# Fitting an antibody Fv to the loops of an SCP2 domain

How can an antibody grip a surface where charged groups lie among aromatic rings? Carboxylates that lose their water need new polar partners, while rings need close nonpolar neighbors. An SCP2 domain-containing protein from Eubacteriales poses both demands within one patch of loops and adjoining strands.

Target sequence, possibly a single domain of the protein: MTYAEFFSEIKGKFMEADVSDISEHLAYQFNIVGEAEGIFYVEVKDGAICVEPYEYFDRDAMFTGKAETFMKIAAGKLDPVLAVTLQKLKVEGDIGKALRLKEFIDKKSNSDNES

Starting Fv: VH: EVQLQQSGPELVKPGASVKMSCKASGYTFATYQMHWVKQKPGQGLEWIGYIVPYKGDAKYNEKFKGKATLTSDKSSSTAYMELSSLTSEDSAVYYCARGLTGAYWGQGTLVTVSA VL: DIVMTQSPATLSVTPGDRVSLSCRASQSVKNQLHWYRQKSHESPRLLIKYASTLESGIPSRFSGSGSGSDFTLSINSVEPEDVGVYYCQNGNSLPFTFGSGTKLEIK

Backbone model:
Amino acid sequence: MTYAEFFSEIKGKFMEADVSDISEHLAYQFNIVGEAEGIFYVEVKDGAICVEPYEYFDRDAMFTGKAETFMKIAAGKLDPVLAVTLQKLKVEGDIGKALRLKEFIDKKSNSDNES
Amino acid sequence: EVQLQQSGPELVKPGASVKMSCKASGYTFATYQMHWVKQKPGQGLEWIGYIVPYKGDAKYNEKFKGKATLTSDKSSSTAYMELSSLTSEDSAVYYCARGLTGAYWGQGTLVTVSA
Amino acid sequence: DIVMTQSPATLSVTPGDRVSLSCRASQSVKNQLHWYRQKSHESPRLLIKYASTLESGIPSRFSGSGSGSDFTLSINSVEPEDVGVYYCQNGNSLPFTFGSGTKLEIK
Repeated sequence: MTYAEFFSEIKGKFMEADVSDISEHLAYQFNIVGEAEGIFYVEVKDGAICVEPYEYFDRDAMFTGKAETFMKIAAGKLDPVLAVTLQKLKVEGDIGKALRLKEFIDKKSNSDNES
Repeated sequence: EVQLQQSGPELVKPGASVKMSCKASGYTFATYQMHWVKQKPGQGLEWIGYIVPYKGDAKYNEKFKGKATLTSDKSSSTAYMELSSLTSEDSAVYYCARGLTGAYWGQGTLVTVSA
Repeated sequence: DIVMTQSPATLSVTPGDRVSLSCRASQSVKNQLHWYRQKSHESPRLLIKYASTLESGIPSRFSGSGSGSDFTLSINSVEPEDVGVYYCQNGNSLPFTFGSGTKLEIK
């Protein structure tokens, strides 16, 4: 899987999120290690979500992991907290705001949330 | 094995322009910001700006707007900086550095402006 | 622009000493504060990112602390190879700015 293929798929997952009731600025950087190596960011601003395939300087938290880990989390097949415990996901920055990312996943139709 | 290889030293006359390069290898070039930093002999570090190769847009320190122009070529994984209307104040070593935290730096390009 | 003030300007020490270098920002940079060391005729090298996170490959004698506007880089037992100029960097807002540096010397 190339970076471009991975980004297209993961962007689709994030764009399913309902962030319309989020008024604060949230920004996350994702560092992909190994296969599909690269960076992308997710930003919530003014009730809208933006997902872009590059580094962003104004971020609250960063996540580092393999592409497959991010896909499992986005699909609701892996709890982000469990991923950190298993050392499959590294989180840096504002931990409180990092936990807000789970809210985006939980809000999409609620059918895939098993945490 | 992330590597940033900068072009060789430049001896130039006042009023001329110079364009230097920073060739990247070992990572997904387009997704990382490429930063440029100036260091005059025996002095500290000064941030010039960065470019996002994926989009081609750059951000500049106001001090360097009109002096420096940042570009990149994704197909060759190379970032460029052009300095215009050179004066003795532009004599310095210029570094490229990958990403926001500056974990990887080029070896520097020495520019000497001499009449 | 955020002004980064480093002190002392020069620090002369004996190998084995514990040292602390100060960096103060003119306004909050949150935890977006990075530390570099530059040896003579070399590129800067990242030591500490995000105020306190040790960069991979950097010896554990280096540590960082602080948040907001007051930060400290500590070396718990200085070695001769630690000679160089130490810079802190605002990474929180544009323009990114560096401190004037602290030169570490061995007596």

All structures and binding effects here are model predictions, not experimental findings. Residues are numbered sequentially along each chain, and antibody positions carry the label VH or VL.

In the starting model, CDR-H1 met target Tyr3, Glu37, Ile39 and Glu55, and CDR-H2 covered target Pro53 and Tyr54. CDR-H3 and CDR-L3 converged on target Phe57, while CDR-L2 reached target Arg59 and Met62. Each variant was built on, and compared with, the best design so far.

## Variant 1: VH p.Tyr32Thr + VH p.Lys55His

VH Tyr32, in CDR-H1, hydrogen-bonded to target Glu37 and rested on Ile39. VH Lys55, in CDR-H2, lay against target Tyr54. Together the mutations were predicted to weaken binding greatly, and the pair was dropped.

No reliable pose emerged. Both replacements had less reach, which may have mattered, but their effects could not be separated.

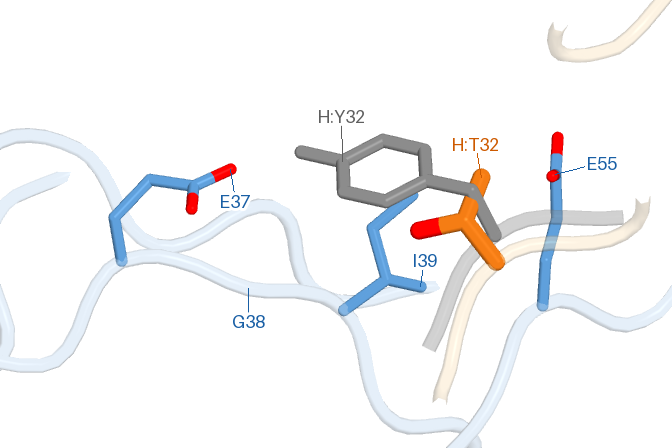
VH p.Tyr32Thr overlaid on the earlier pose near target Glu37, Gly38, Ile39 and Glu55, with the old side chain gray, the new one orange and target residues blue. Throughout, dashed lines are the polar contacts of just the one model drawn; the discussion ignores those that don't recur across predictions.

## Variant 2: VL p.Leu94Phe

VL Leu94, in CDR-L3, leaned on target Phe57. The variant was a far poorer predicted binder, so leucine stayed.

The complex could not be modelled with confidence. A larger, rigid ring may not have fitted beside the target's own.

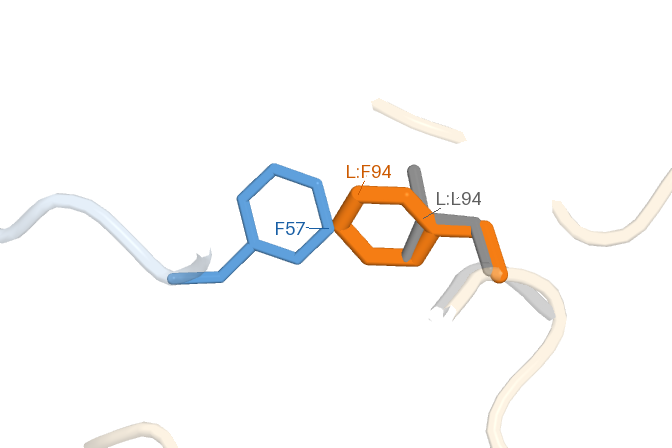
VL p.Leu94Phe overlaid on the earlier pose beside target Phe57.

## Variant 3: VH p.Tyr54His

VH Tyr54, in CDR-H2, covered target Pro53 and Tyr54. With histidine there, predicted affinity decreased sharply, and tyrosine was kept.

The binding pose became uncertain. Proline and tyrosine both pair well with broad aromatic faces, and the smaller, more polar imidazole was perhaps an inadequate substitute.

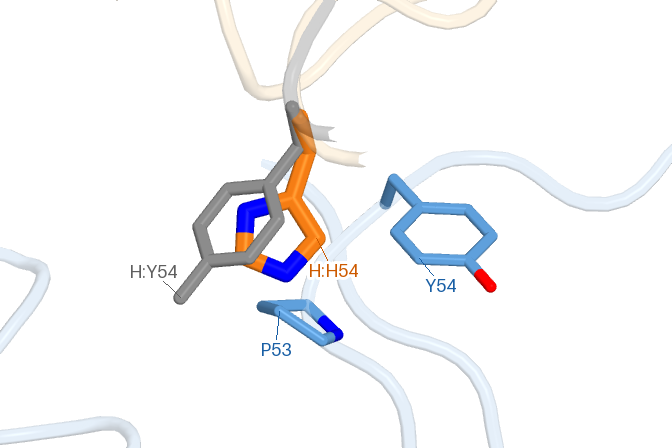
VH p.Tyr54His overlaid on the earlier pose at target Pro53 and Tyr54.

## Variant 4: VH p.Tyr54Leu

The same tyrosine, lying over target Pro53 and Tyr54, was exchanged for leucine. Predicted binding was much weaker, and the mutation was discarded.

Again there was no trustworthy pose. Read alongside histidine, this suggested that neither hydrophobicity nor a small ring could replace tyrosine's size and shape.

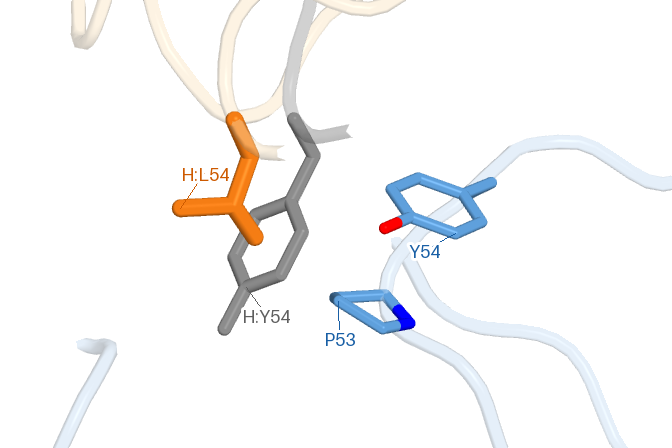
VH p.Tyr54Leu with target Pro53 and Tyr54.

## Variant 5: VL p.Gly91Ile

VL Gly91, in CDR-L3, had no consistent contact with the target. Isoleucine was predicted to strengthen binding, and this variant became the best design so far.

The new side chain only grazed target Arg59, while VH Thr31 gained a contact with target Pro53. With so little direct contact, the benefit may have come from filling space or steadying the loop.

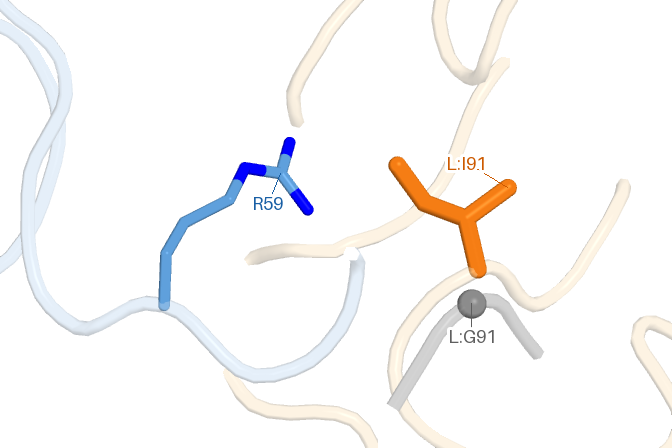
VL p.Gly91Ile near target Arg59.

## Variant 6: VL p.Phe96Leu

VL Phe96, also in CDR-L3, pressed against target Phe57. Predicted binding was improved by leucine, which was carried forward with VL Ile91.

Leucine preserved the contact with target Phe57, although VH Leu100 lost its packing against target Glu55. A compact aliphatic side chain may have accommodated the target ring more comfortably.

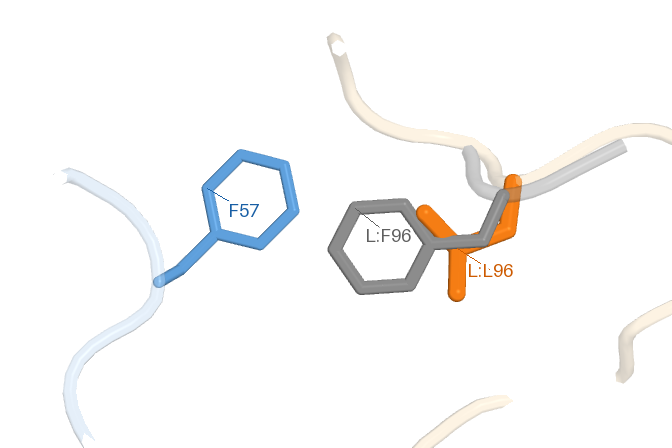
VL p.Phe96Leu against target Phe57.

## Variant 7: VL p.Ile91Met

In the updated design, VL Ile91 just brushed target Phe57. Methionine made a poorer predicted binder and was not retained.

It touched that ring just as lightly, and VH Leu100 regained its packing against target Glu55. The contacts did not explain the decline, though methionine's flexibility might have contributed.

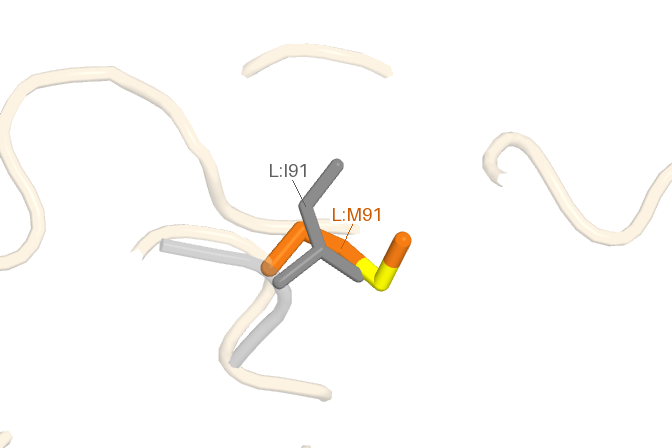
VL p.Ile91Met, with no target residue near enough to be drawn.

## Variant 8: VH p.Tyr27Val + VH p.Ala30Ser

Both CDR-H1 residues were peripheral: VH Tyr27 skimmed target Glu37, and VH Ala30 skimmed target Tyr54. Predicted binding was greatly reduced, and both mutations were set aside.

VH Val27 still grazed target Glu37, but VH Ser30 had no persistent partner, and neighboring VH Thr28 lost a hydrogen bond to that glutamate. One or both mutations may have disturbed the loop shape that positioned the threonine.

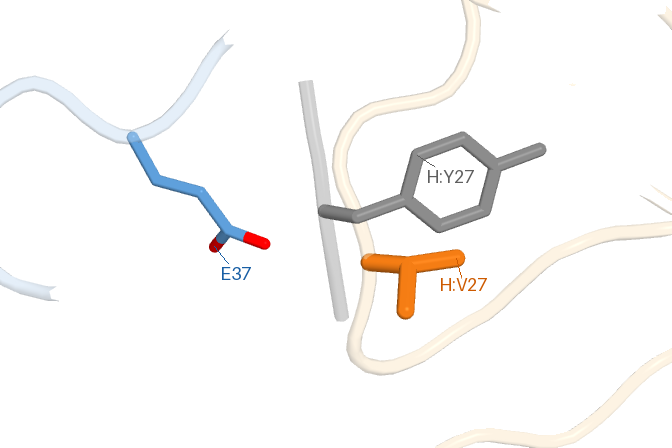
VH p.Tyr27Val near target Glu37.

## Variant 9: VH p.Gln33Arg + VH p.Tyr54Gly

VH Gln33, in CDR-H1, lay against target Glu55 and hydrogen-bonded to it through its own backbone. VH Tyr54 covered target Pro53 and Tyr54. Predicted affinity decreased steeply, leaving the best design so far in place.

No dependable pose was found. Given the histidine and leucine results, losing the tyrosine could have been enough, so arginine's own effect remained unknown.

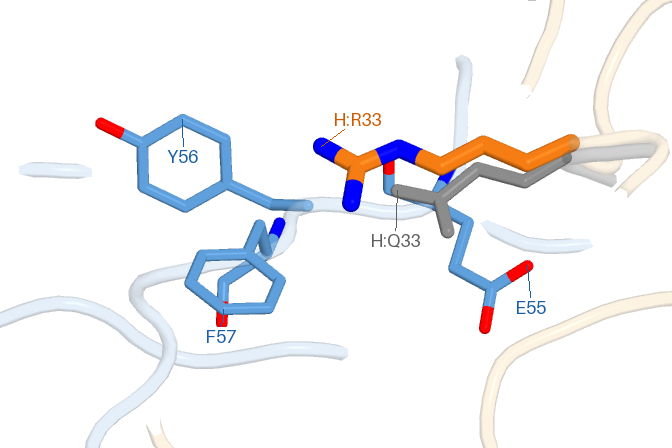
VH p.Gln33Arg overlaid on the earlier pose near target Glu55, Tyr56 and Phe57.

## Variant 10: VL p.Leu96Tyr

VL Leu96 sat against target Phe57. Tyrosine was predicted to weaken binding substantially and was rejected.

It made only glancing contact with target Phe57, and VL Leu94 lost its hold on that ring. The added bulk and hydroxyl probably disrupted the fit, consistent with leucine's earlier advantage over phenylalanine.

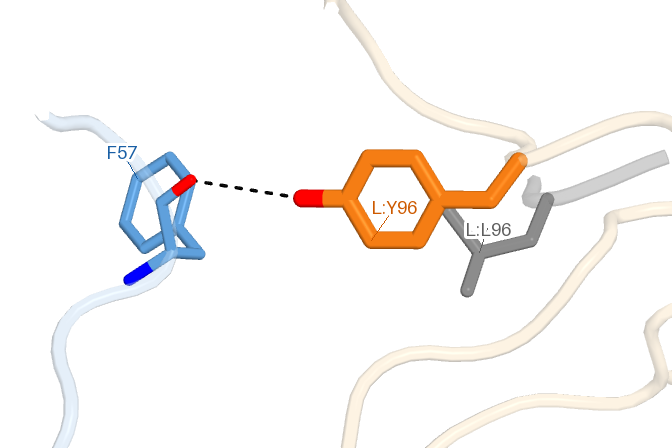
VL p.Leu96Tyr beside target Phe57.

## Variant 11: VL p.Ile91Trp

VL Ile91, at the fringe of target Phe57, was replaced by tryptophan. Predicted binding was essentially unchanged, and isoleucine stayed.

Tryptophan lightly touched target Phe57 and Arg59, while VH Leu100 lost its packing against both. VL Tyr50 gave up its hydrogen bond to target Arg59 and gained contact with Glu92. Gains and losses may have cancelled. Since methionine had fared worse than either residue, size alone did not account for this position.

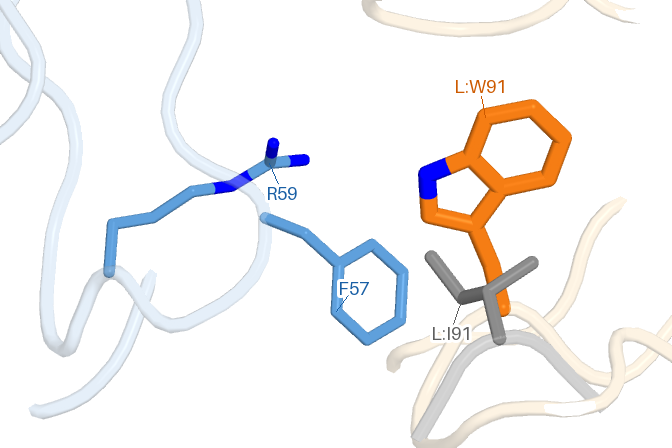
VL p.Ile91Trp with target Phe57 and Arg59.

## Variant 12: VL p.Tyr50Arg

VL Tyr50, in CDR-L2, hydrogen-bonded to target Arg59 and rested against Met62. Predicted binding was weaker with arginine, so tyrosine remained.

Arginine kept the contact with target Met62 and formed a salt bridge with Glu92, but it also placed a positive charge beside Arg59. That repulsion and the lost hydrogen bond plausibly outweighed the new ion pair.

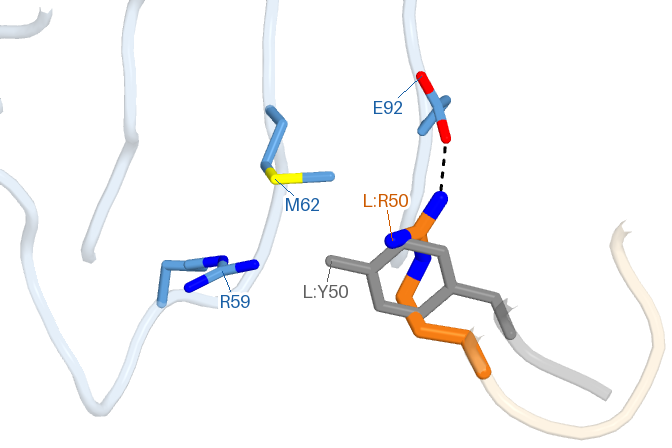
VL p.Tyr50Arg among target Arg59, Met62 and Glu92.

## Variant 13: VL p.Leu96Arg

VL Leu96, a nonpolar neighbor of target Phe57, was changed to arginine. The result was a much poorer predicted binder and was not pursued.

Arginine still lay against target Phe57, and VL Tyr50 gained packing with target Arg59, so lost contacts were not the explanation. Confining a long, charged side chain in nonpolar surroundings was probably costly.

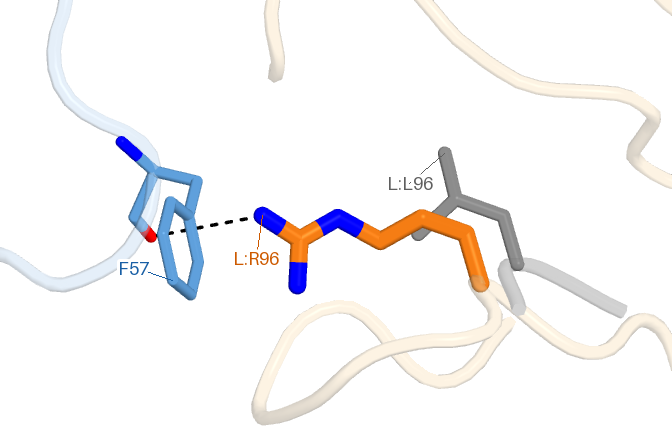
VL p.Leu96Arg against target Phe57.

## Variant 14: VH p.Gly99Ser + VL p.Gln32Glu

VH Gly99, in CDR-H3, had only marginal contact with target Glu55. VL Gln32, in CDR-L1, had no lasting target partner. Predicted affinity increased, and both mutations entered the best design so far.

VH Ser99 hydrogen-bonded to target Glu55, whereas VL Glu32 remained without a stable contact. A small hydroxyl suits a partly enclosed glutamate, making serine a plausible contributor. However, the added negative charge could have acted at a distance, and neither mutation was tested alone.

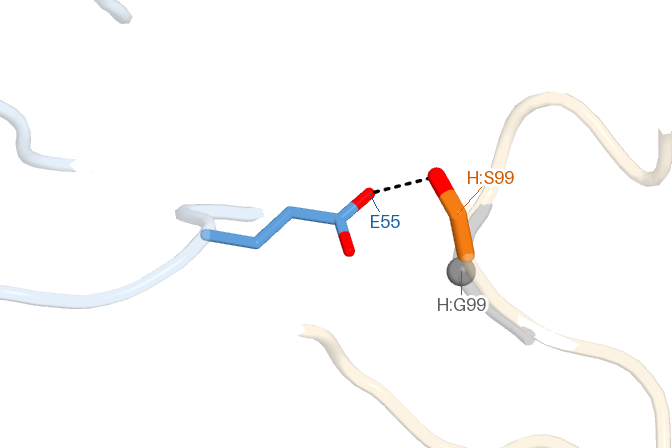
VH p.Gly99Ser beside target Glu55.

## Variant 15: VH p.Tyr32Arg

VH Tyr32 hydrogen-bonded to target Glu37 and lay against both that residue and Ile39. Arginine was predicted to weaken binding, and tyrosine was retained.

Arginine formed a salt bridge with target Glu37 and still touched Ile39, but the packing against the glutamate was gone. Tyrosine's combination of a rigid ring and a hydroxyl apparently suited this mixed surface better. Threonine, tried earlier in a pair, also lacked that ring.

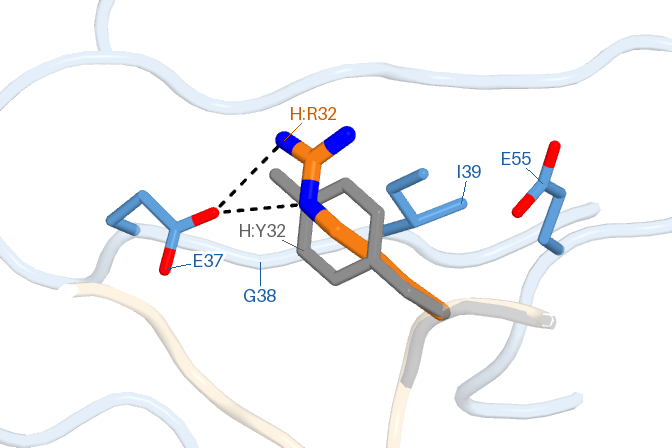
VH p.Tyr32Arg near target Glu37, Gly38, Ile39 and Glu55.

## The resulting design

Variant 14 was the best overall, carrying VH p.Gly99Ser + VL p.Gln32Glu + VL p.Gly91Ile + VL p.Phe96Leu. Its predicted binding was much stronger than that of the starting Fv, and its interface was modelled with confidence.

Final Fv: VH: EVQLQQSGPELVKPGASVKMSCKASGYTFATYQMHWVKQKPGQGLEWIGYIVPYKGDAKYNEKFKGKATLTSDKSSSTAYMELSSLTSEDSAVYYCARSLTGAYWGQGTLVTVSA VL: DIVMTQSPATLSVTPGDRVSLSCRASQSVKNELHWYRQKSHESPRLLIKYASTLESGIPSRFSGSGSGSDFTLSINSVEPEDVGVYYCQNINSLPLTFGSGTKLEIK

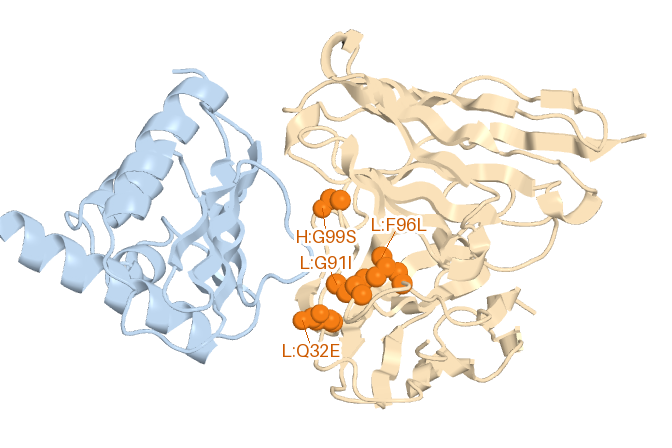
The whole final complex, with the target pale blue, the Fv pale orange and side chains that differ from the start as orange spheres.

## What this target wants from a binder

Around target Glu37 and Glu55, the predictions favored neutral hydrogen-bonding groups. VH Thr28 and Tyr32 engaged Glu37, while VH Ser99 and the backbones of VH Thr31, Gln33 and Leu100 engaged Glu55. The two threonines also covered target Tyr3, so the shape of CDR-H1 appeared worth preserving.

The target's rings called for different partners. Pro53 and Tyr54 favored a broad aromatic side chain, the tyrosine at VH position 54. Phe57 favored compact aliphatic ones, with leucines at VL positions 94 and 96 joining VH Leu100. Nearby, VL position 91 preferred isoleucine to glycine or methionine and tolerated tryptophan. Target Arg59 and Met62 were better served by the neutral VL Tyr50 than by arginine.

The predictions argued against shrinking VH Tyr54, placing aromatic rings at VL position 94 or 96, and putting a positive charge at VL position 96. They also disfavored trading VH Tyr32 or VL Tyr50 for arginine, even when a salt bridge formed.